# Tuning a nanobody against an endoglycosidase

The target is mannosyl-glycoprotein endo-beta-N-acetylglucosaminidase from Actinomycetes.

Target sequence: MPDAAVPAAQCTLPGSGFTLTGEQITNARIIAQIALDRGLPQRAVVIALATAMQESRLRNIDYGDRDSLGLFQQRPSQGWGTPQQVQDPAYAAGKFYDHLVQVPDWPTRRLTDAAQIVQRSGFPEAYQKHEVMAVELAAALAHGDLACS

Starting nanobody, numbered sequentially along the chain: QVQLVESGGGSVQAGGSLRLSCAASGSVSSFSAIGWFRQAPGKEREGVAALKLLFDDTYYANSVKGRFTVSLDNAKNTVYLQMNSLKPEDTALYYCAALRKLRGGETSRDNDIYWGQGTQVTVSA

The predicted pose of the binder on its target:
Amino acid sequence: MPDAAVPAAQCTLPGSGFTLTGEQITNARIIAQIALDRGLPQRAVVIALATAMQESRLRNIDYGDRDSLGLFQQRPSQGWGTPQQVQDPAYAAGKFYDHLVQVPDWPTRRLTDAAQIVQRSGFPEAYQKHEVMAVELAAALAHGDLACS
Amino acid sequence: QVQLVESGGGSVQAGGSLRLSCAASGSVSSFSAIGWFRQAPGKEREGVAALKLLFDDTYYANSVKGRFTVSLDNAKNTVYLQMNSLKPEDTALYYCAALRKLRGGETSRDNDIYWGQGTQVTVSA
Repeated sequence: MPDAAVPAAQCTLPGSGFTLTGEQITNARIIAQIALDRGLPQRAVVIALATAMQESRLRNIDYGDRDSLGLFQQRPSQGWGTPQQVQDPAYAAGKFYDHLVQVPDWPTRRLTDAAQIVQRSGFPEAYQKHEVMAVELAAALAHGDLACS
Repeated sequence: QVQLVESGGGSVQAGGSLRLSCAASGSVSSFSAIGWFRQAPGKEREGVAALKLLFDDTYYANSVKGRFTVSLDNAKNTVYLQMNSLKPEDTALYYCAALRKLRGGETSRDNDIYWGQGTQVTVSA
């Protein structure tokens, strides 16, 4: 059954208490699916979700820091793709994973260190606060049973 | 061009407080982020605290968490850094910096980062 139905207005993760909109969940599902399609471990999804939450609040935004755009705030001027490509959630997740797998020891590194190597942000520790939410969300997505009100 | 002007630096004894101000010549609504960096002699510039204006979020370096507070006065286009419980290690030149916000139709330019001239903070033992 295609799961194209938009989730309800809000979902709450029971452990962290974090609340997600249908837009955020739709994007999170795309991020998780791209990792699955590439045979990447669950740790990749966790890092990607935490990164996108920090960068865009899991929204596919058309604005940002300088020319940064989309879920991962990727910059066309820095070789991430065209403005259109980096605002395609599947493309953006794919480019994130392309870089993540090049990070030495990325499955065992601290989340924020792996994300920072990929993103090269001015705030290297900013990703770490999202890890608990990202672990919980990735697990919920893997079971295919995320329930929303 | 946007100008950022820092003020409020000075000398203080350890344990003391200072408040830095960064006045922007244009509307802060044009920024995606604005915050504070510092550079001690012989060290690289490091981020201290910032406002992520896109999502009303804040960032603090671990070394200043709990002691420093960044805030914004929209009406005055001014960002503040309240520095409490100052330590000699906080001695540095403090810079205000801002990132230009762009929409998806706009072209990025090399100088979409704005920097102030800096204000000196000296904390004596």

Every structure and effect on binding here is computed rather than measured.

## Trial 1: A50S

Does the nanobody tolerate A50S? No, predicted affinity drops sharply. In CDR2, A50 rests against target F123, and with serine there the binder has no reliable placement. A hydroxyl probably suits this aromatic surface poorly.

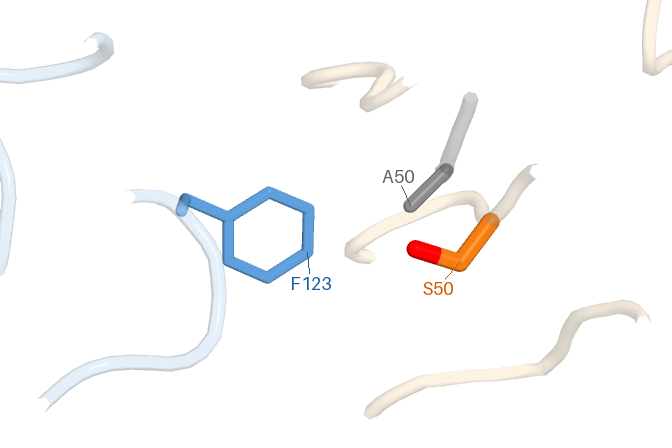
A50S beside target F123, with the old side chain gray, the new one orange and target residues blue. Dashes in these pictures mark polar contacts in a single prediction; the description keeps to bonds found in a majority of the models.

## Trial 2: K101S

How does affinity change with K101S? Predicted affinity falls steeply. K101 in CDR3 only grazes target G64, yet the variant yields no convincing complex. That faint contact does not explain the loss.

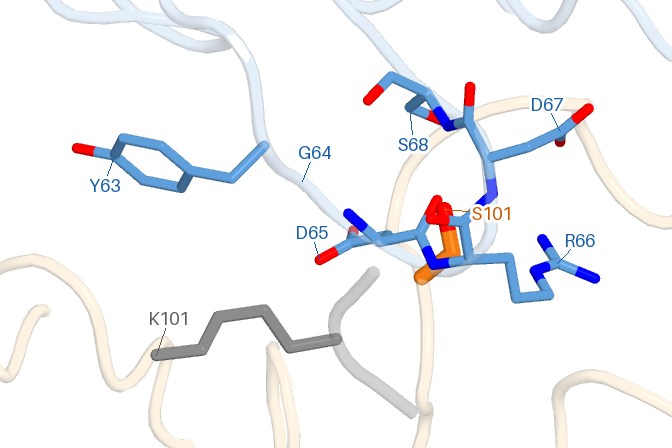
K101S overlaid on the parent's pose, near target Y63 through S68.

## Trial 3: A50V+D112P

Would A50V+D112P make a better binder? No, a much worse one is predicted. A50 touches target F123, and D112 in CDR3 touches target R66, but the variant's docking is uncertain. Valine may crowd the ring or proline may distort the loop, and their effects cannot be separated.

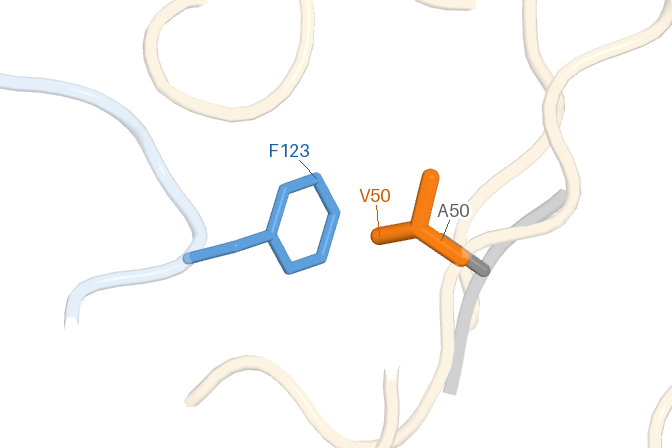
A50V overlaid on the parent's pose, beside target F123.

## Trial 4: F55I

Does F55I help or harm? It severely harms predicted binding. F55 in CDR2 lies across target E55, S56 and R57, whereas the isoleucine variant finds no clear position. Both side chains are hydrophobic, so the ring's broad, flat shape may be what matters.

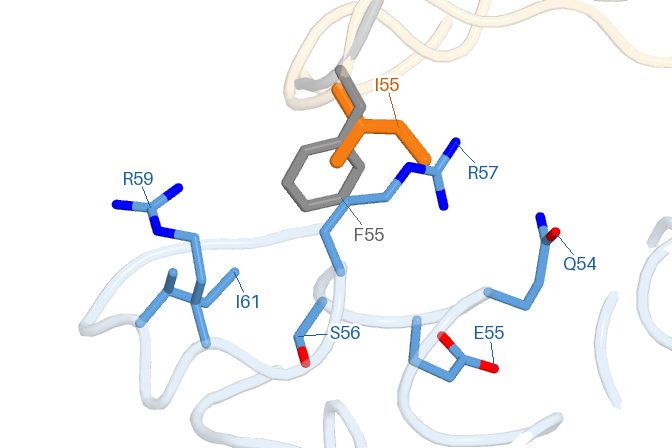
F55I overlaid on the parent's pose, near target E55, S56 and R57.

## Trial 5: G104A

Does G104A raise binding? In the prediction, it does. G104 in CDR3 makes a backbone hydrogen bond with target D62. Alanine keeps it and also packs against target D62 and L69, suggesting that its methyl group fills a small gap. This variant becomes the parent sequence, on which further swaps are made.

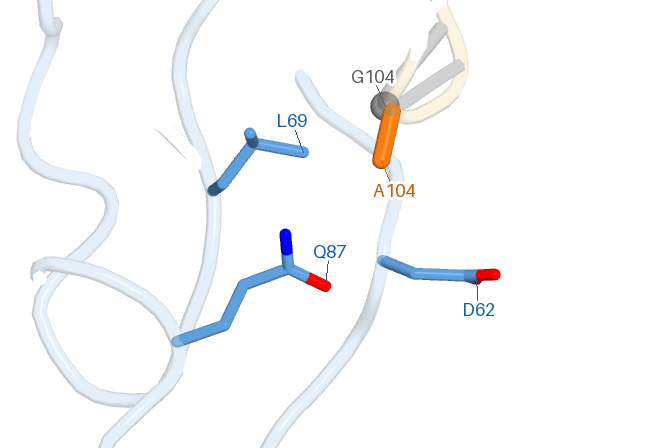
G104A beside target D62, L69 and Q87.

## Trial 6: S32A

Is S32A tolerated without loss of affinity? No, a large loss is predicted. S32 in CDR1 touches and hydrogen-bonds to target D65. Alanine lacks the hydroxyl needed for that bond, which may be why no dependable complex emerges.

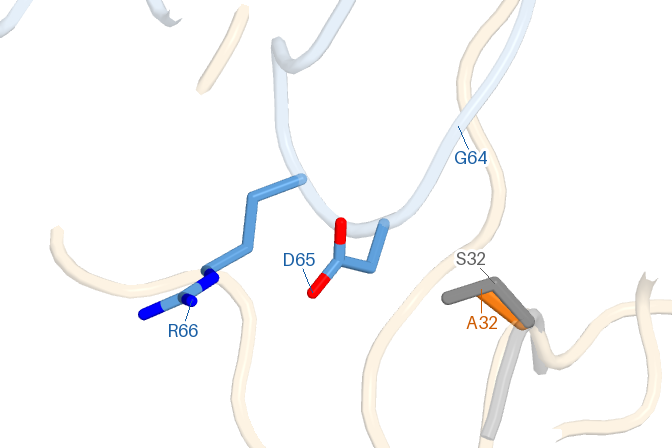
S32A near target G64, D65 and R66.

## Trial 7: A33T+L102Q

What happens to affinity with A33T+L102Q? Predicted affinity rises. A33 in CDR1 hardly reaches target D65, while threonine hydrogen-bonds to it and touches target F123, a plausible fit for a side chain bearing both hydroxyl and methyl groups. In CDR3, Q102 keeps leucine's backbone bond to target G64 and its contact with R66, but no longer touches D67.

Elsewhere, binder D57 gains a salt bridge to target K129, and binder R103 and N111 gain packing against target D62 and D67, respectively. Binder F55 loses target E55, and binder D112 loses target R66. Neither swap can take sole credit, and both enter the parent sequence.

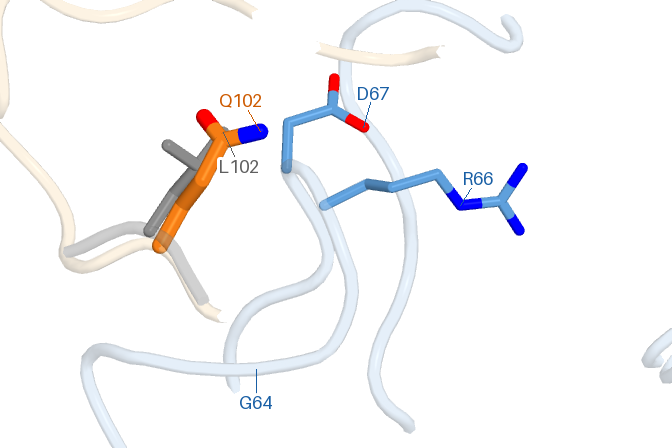
L102Q beside target G64, R66 and D67.

## Trial 8: L99R

Would ordering L99R give you a better binder? No, it is expected to be far worse. L99 in CDR3 sits against target D65 and R66, and the arginine variant cannot be placed with confidence. Target R66 and binder K52, which already pairs with target D65, may make another positive charge unwelcome.

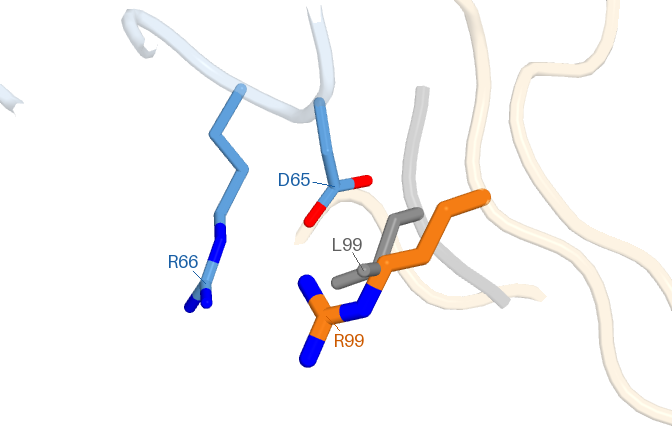
L99R near target D65 and R66.

## Trial 9: L54R

Is L54R a help or a hindrance? It greatly hinders modelled binding. L54 in CDR2 covers target Y63 and G64. Arginine touches and hydrogen-bonds to Y63, but leaves G64 and approaches target R59, where repulsion is likely.

Binder T33 and framework F37 also lose their contacts with the target's G122/F123 patch. New contacts from binder Y59 to target Q54 and from binder Q102 to target D67 apparently cannot compensate.

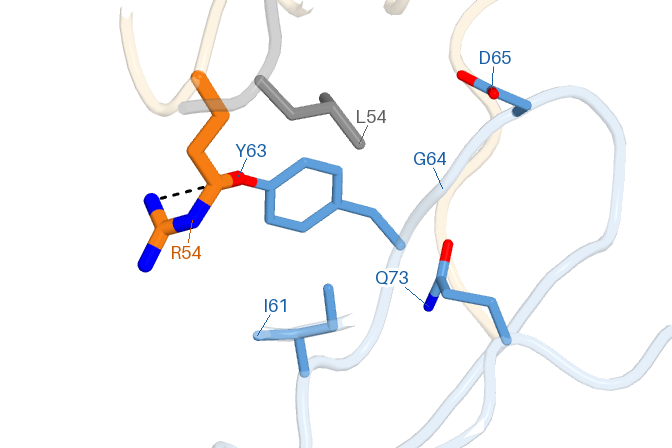
L54R among target I61, Y63 and G64.

## Trial 10: L99R+T107K

Does L99R+T107K strengthen binding? It doesn't; predicted binding is much weaker. R99 retains leucine's packing and forms a salt bridge with target D65, but lies close to the positive target R66. Position 107 in CDR3 has no lasting target contact before or after, and binder N111 stops packing against target D67. Crowded positive charge remains a plausible cause.

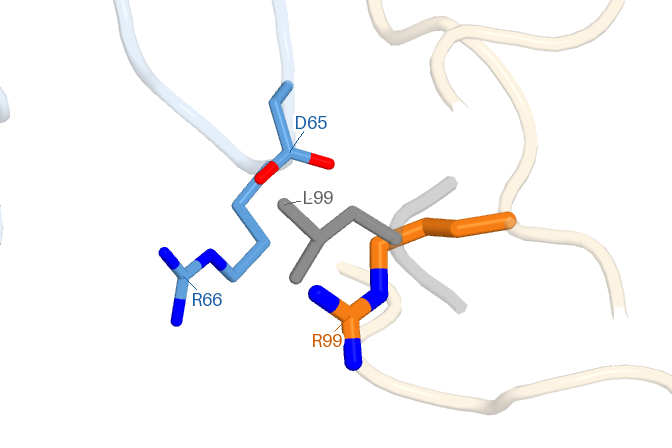
L99R, from L99R+T107K, beside target D65 and R66.

## Trial 11: K52L+L99R

Can the binder take K52L+L99R without losing affinity? Yes, and predicted affinity even improves. In CDR2, L52 keeps lysine's contact with target F123 but gives up its salt bridge to target D65. R99 now supplies that bridge, though still near target R66. Binder T33 loses its hydrogen bond to target D65, and binder K101 loses contact with target Y63.

L99R alone fares badly in the same parent, so K52L is what makes the arginine acceptable, perhaps by removing a competing positive charge. K52L by itself is untested. Both swaps join the parent sequence.

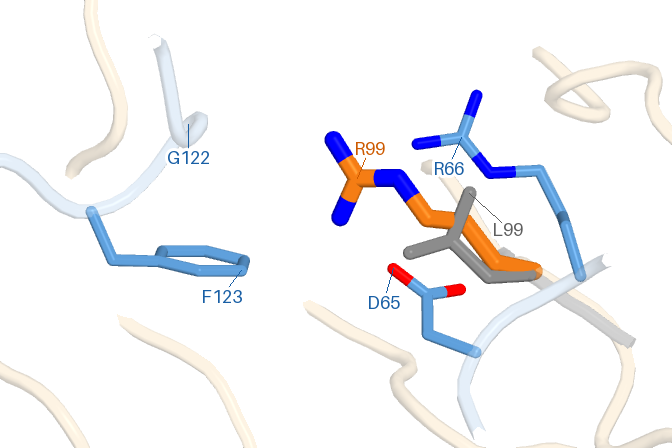
L99R, from K52L+L99R, near target D65, R66, G122 and F123.

## Trial 12: Y59V

How does affinity respond to Y59V? Computed affinity falls a long way. Y59 in CDR2 spans target F123, E125 and A126 and hydrogen-bonds to the E125 backbone. Valine keeps only F123 and A126, so tyrosine's reach and hydroxyl probably matter. Binder L52 and R103 also lose packing against target F123 and D62, respectively, although binder F55 picks up target I61.

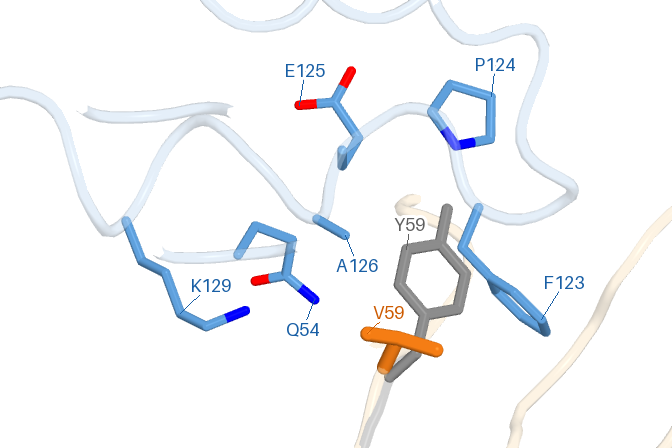
Y59V beside target F123, E125 and A126.

## Trial 13: F55D+R103I

Would F55D+R103I outperform the parent sequence? No, it is predicted to bind far worse. F55 lies against target S56 and R57, while R103 in CDR3 touches target Y63 and forms a salt bridge with D62. The variant has no trustworthy binding arrangement, and losing the ring, the bridge or both could be responsible.

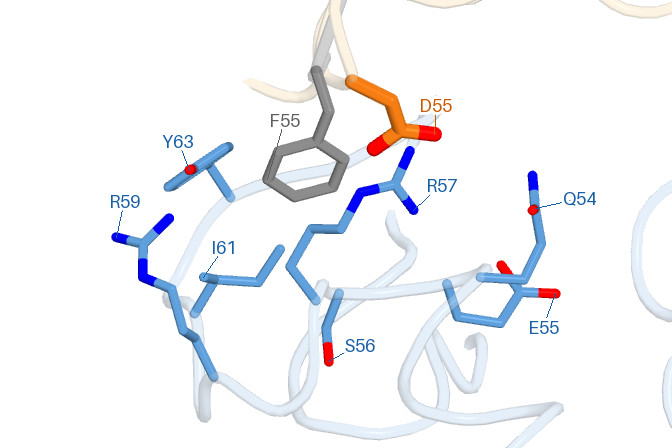
F55D overlaid on the parent's pose, near target S56, R57 and R59.

## Trial 14: R100N+D110H

Does R100N+D110H help or harm? Neither, really: predicted binding is about the same. N100 preserves arginine's backbone hydrogen bond with target R66, which needs no particular side chain. D110, also in CDR3, merely brushes that target residue, and histidine makes no steady contact, so little seems to be lost. The parent sequence stays.

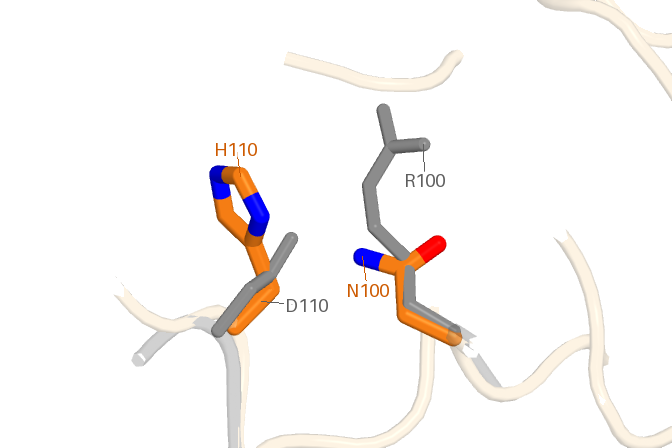
R100N+D110H, with no target residue close enough to draw.

## Trial 15: R99A+Q102L

Does R99A+Q102L raise binding? It doesn't; modelled binding is essentially flat. A99 still touches target R66 but loses D65, and L102 keeps glutamine's contacts with target G64 and R66. Losing the salt bridge to D65 may be offset by relief from repulsion with R66. Neither swap is kept.

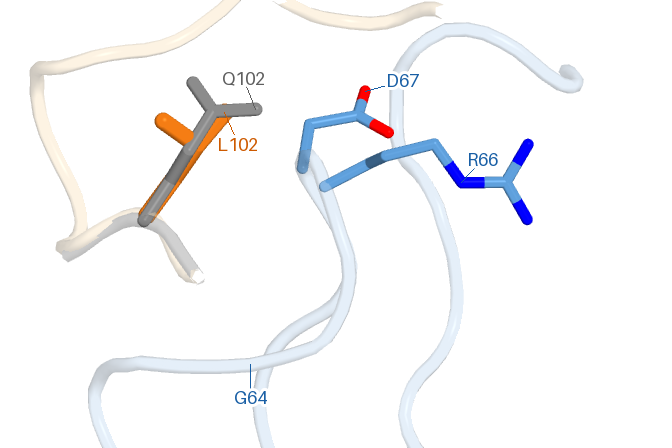
Q102L beside target G64, R66 and D67.

## Trial 16: L52H+Q102L

Is L52H+Q102L tolerated? No, predicted affinity suffers heavily. In the parent, L52 touches target F123 and Q102 engages target G64 and R66, but the variant's placement is unresolved. Since leucine at 102 appears in other well-placed designs, the more polar histidine beside F123 is the likelier cause, though it is not tested alone.

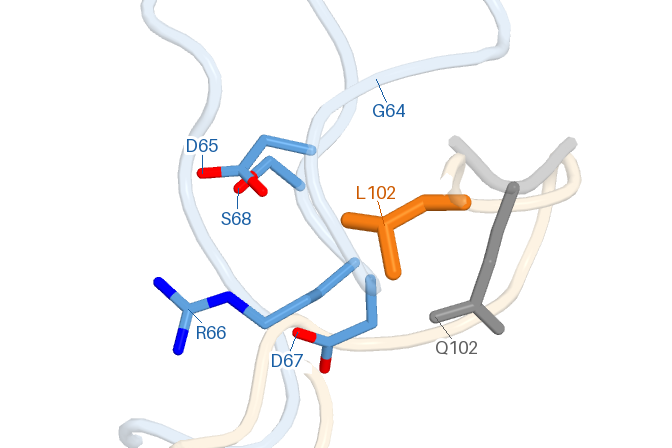
Q102L overlaid on the parent's pose, near target G64 through S68.

## Trial 17: R99Y+Q102L

What does R99Y+Q102L do to affinity? Predicted affinity holds roughly steady. Y99 touches target D65, R66 and now F123, shedding both arginine's salt bridge and its like-charge encounter. L102 preserves the contacts with target G64 and R66. Binder T33 regains its hydrogen bond to target D65, while binder R103 loses packing against target D62. These changes may cancel, and the parent sequence stays.

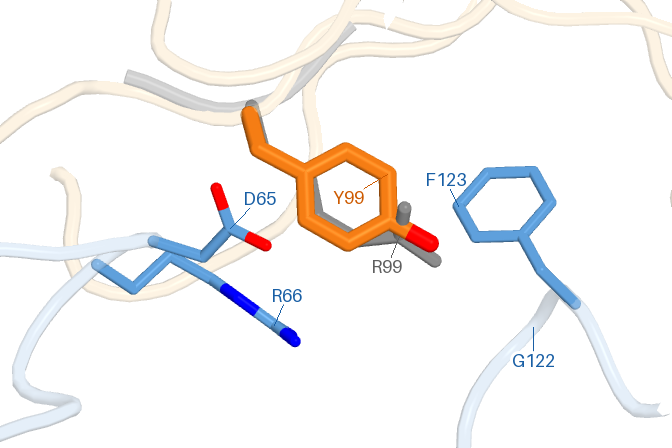
R99Y among target D65, R66, G122 and F123.

## What the predictions favor

The best design carries A33T+K52L+L99R+L102Q+G104A and is predicted to bind far better than the start, with a confidently modelled interface.

Final sequence: QVQLVESGGGSVQAGGSLRLSCAASGSVSSFSTIGWFRQAPGKEREGVAALLLLFDDTYYANSVKGRFTVSLDNAKNTVYLQMNSLKPEDTALYYCAARRKQRAGETSRDNDIYWGQGTQVTVSA

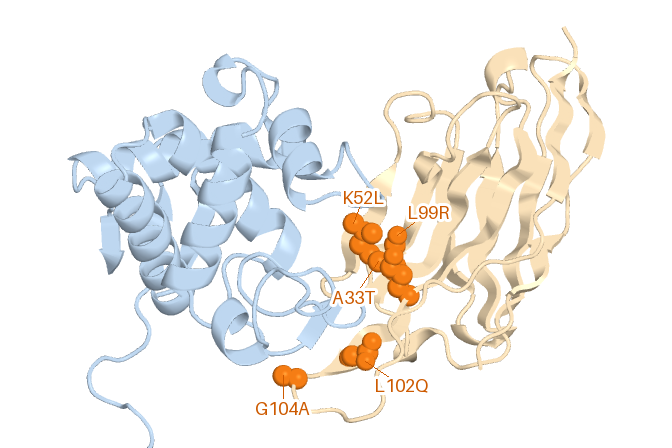
The final complex, with the target pale blue, the binder pale orange and side chains that differ from the start as orange spheres.

Along the target's D62 to L69 stretch, the predictions favor backbone hydrogen bonds from binder positions 100, 102 and 104, with alanine adding packing at 104. Binder R103 pairs with target D62. Target D65 appears to want the hydroxyl of binder S32 and no more than one positive partner from binder positions 52 and 99. With L52 present, alanine or tyrosine at 99, each tried alongside Q102L, does about as well as arginine.

Around target F123, the favored binder offers small A50, hydrophobic L52, T33 and aromatic F37 and Y59, the last also bonding to the target's E125 backbone. It keeps L54 against target Y63, the F55 ring over target S56 and R57, and acidic D57 paired with target R57 and K129.

In the binder, the predictions argue against serine at 50 or 101, arginine at 54, smaller replacements for the rings at 55 and 59, positive charges at both 52 and 99, and probably histidine at 52.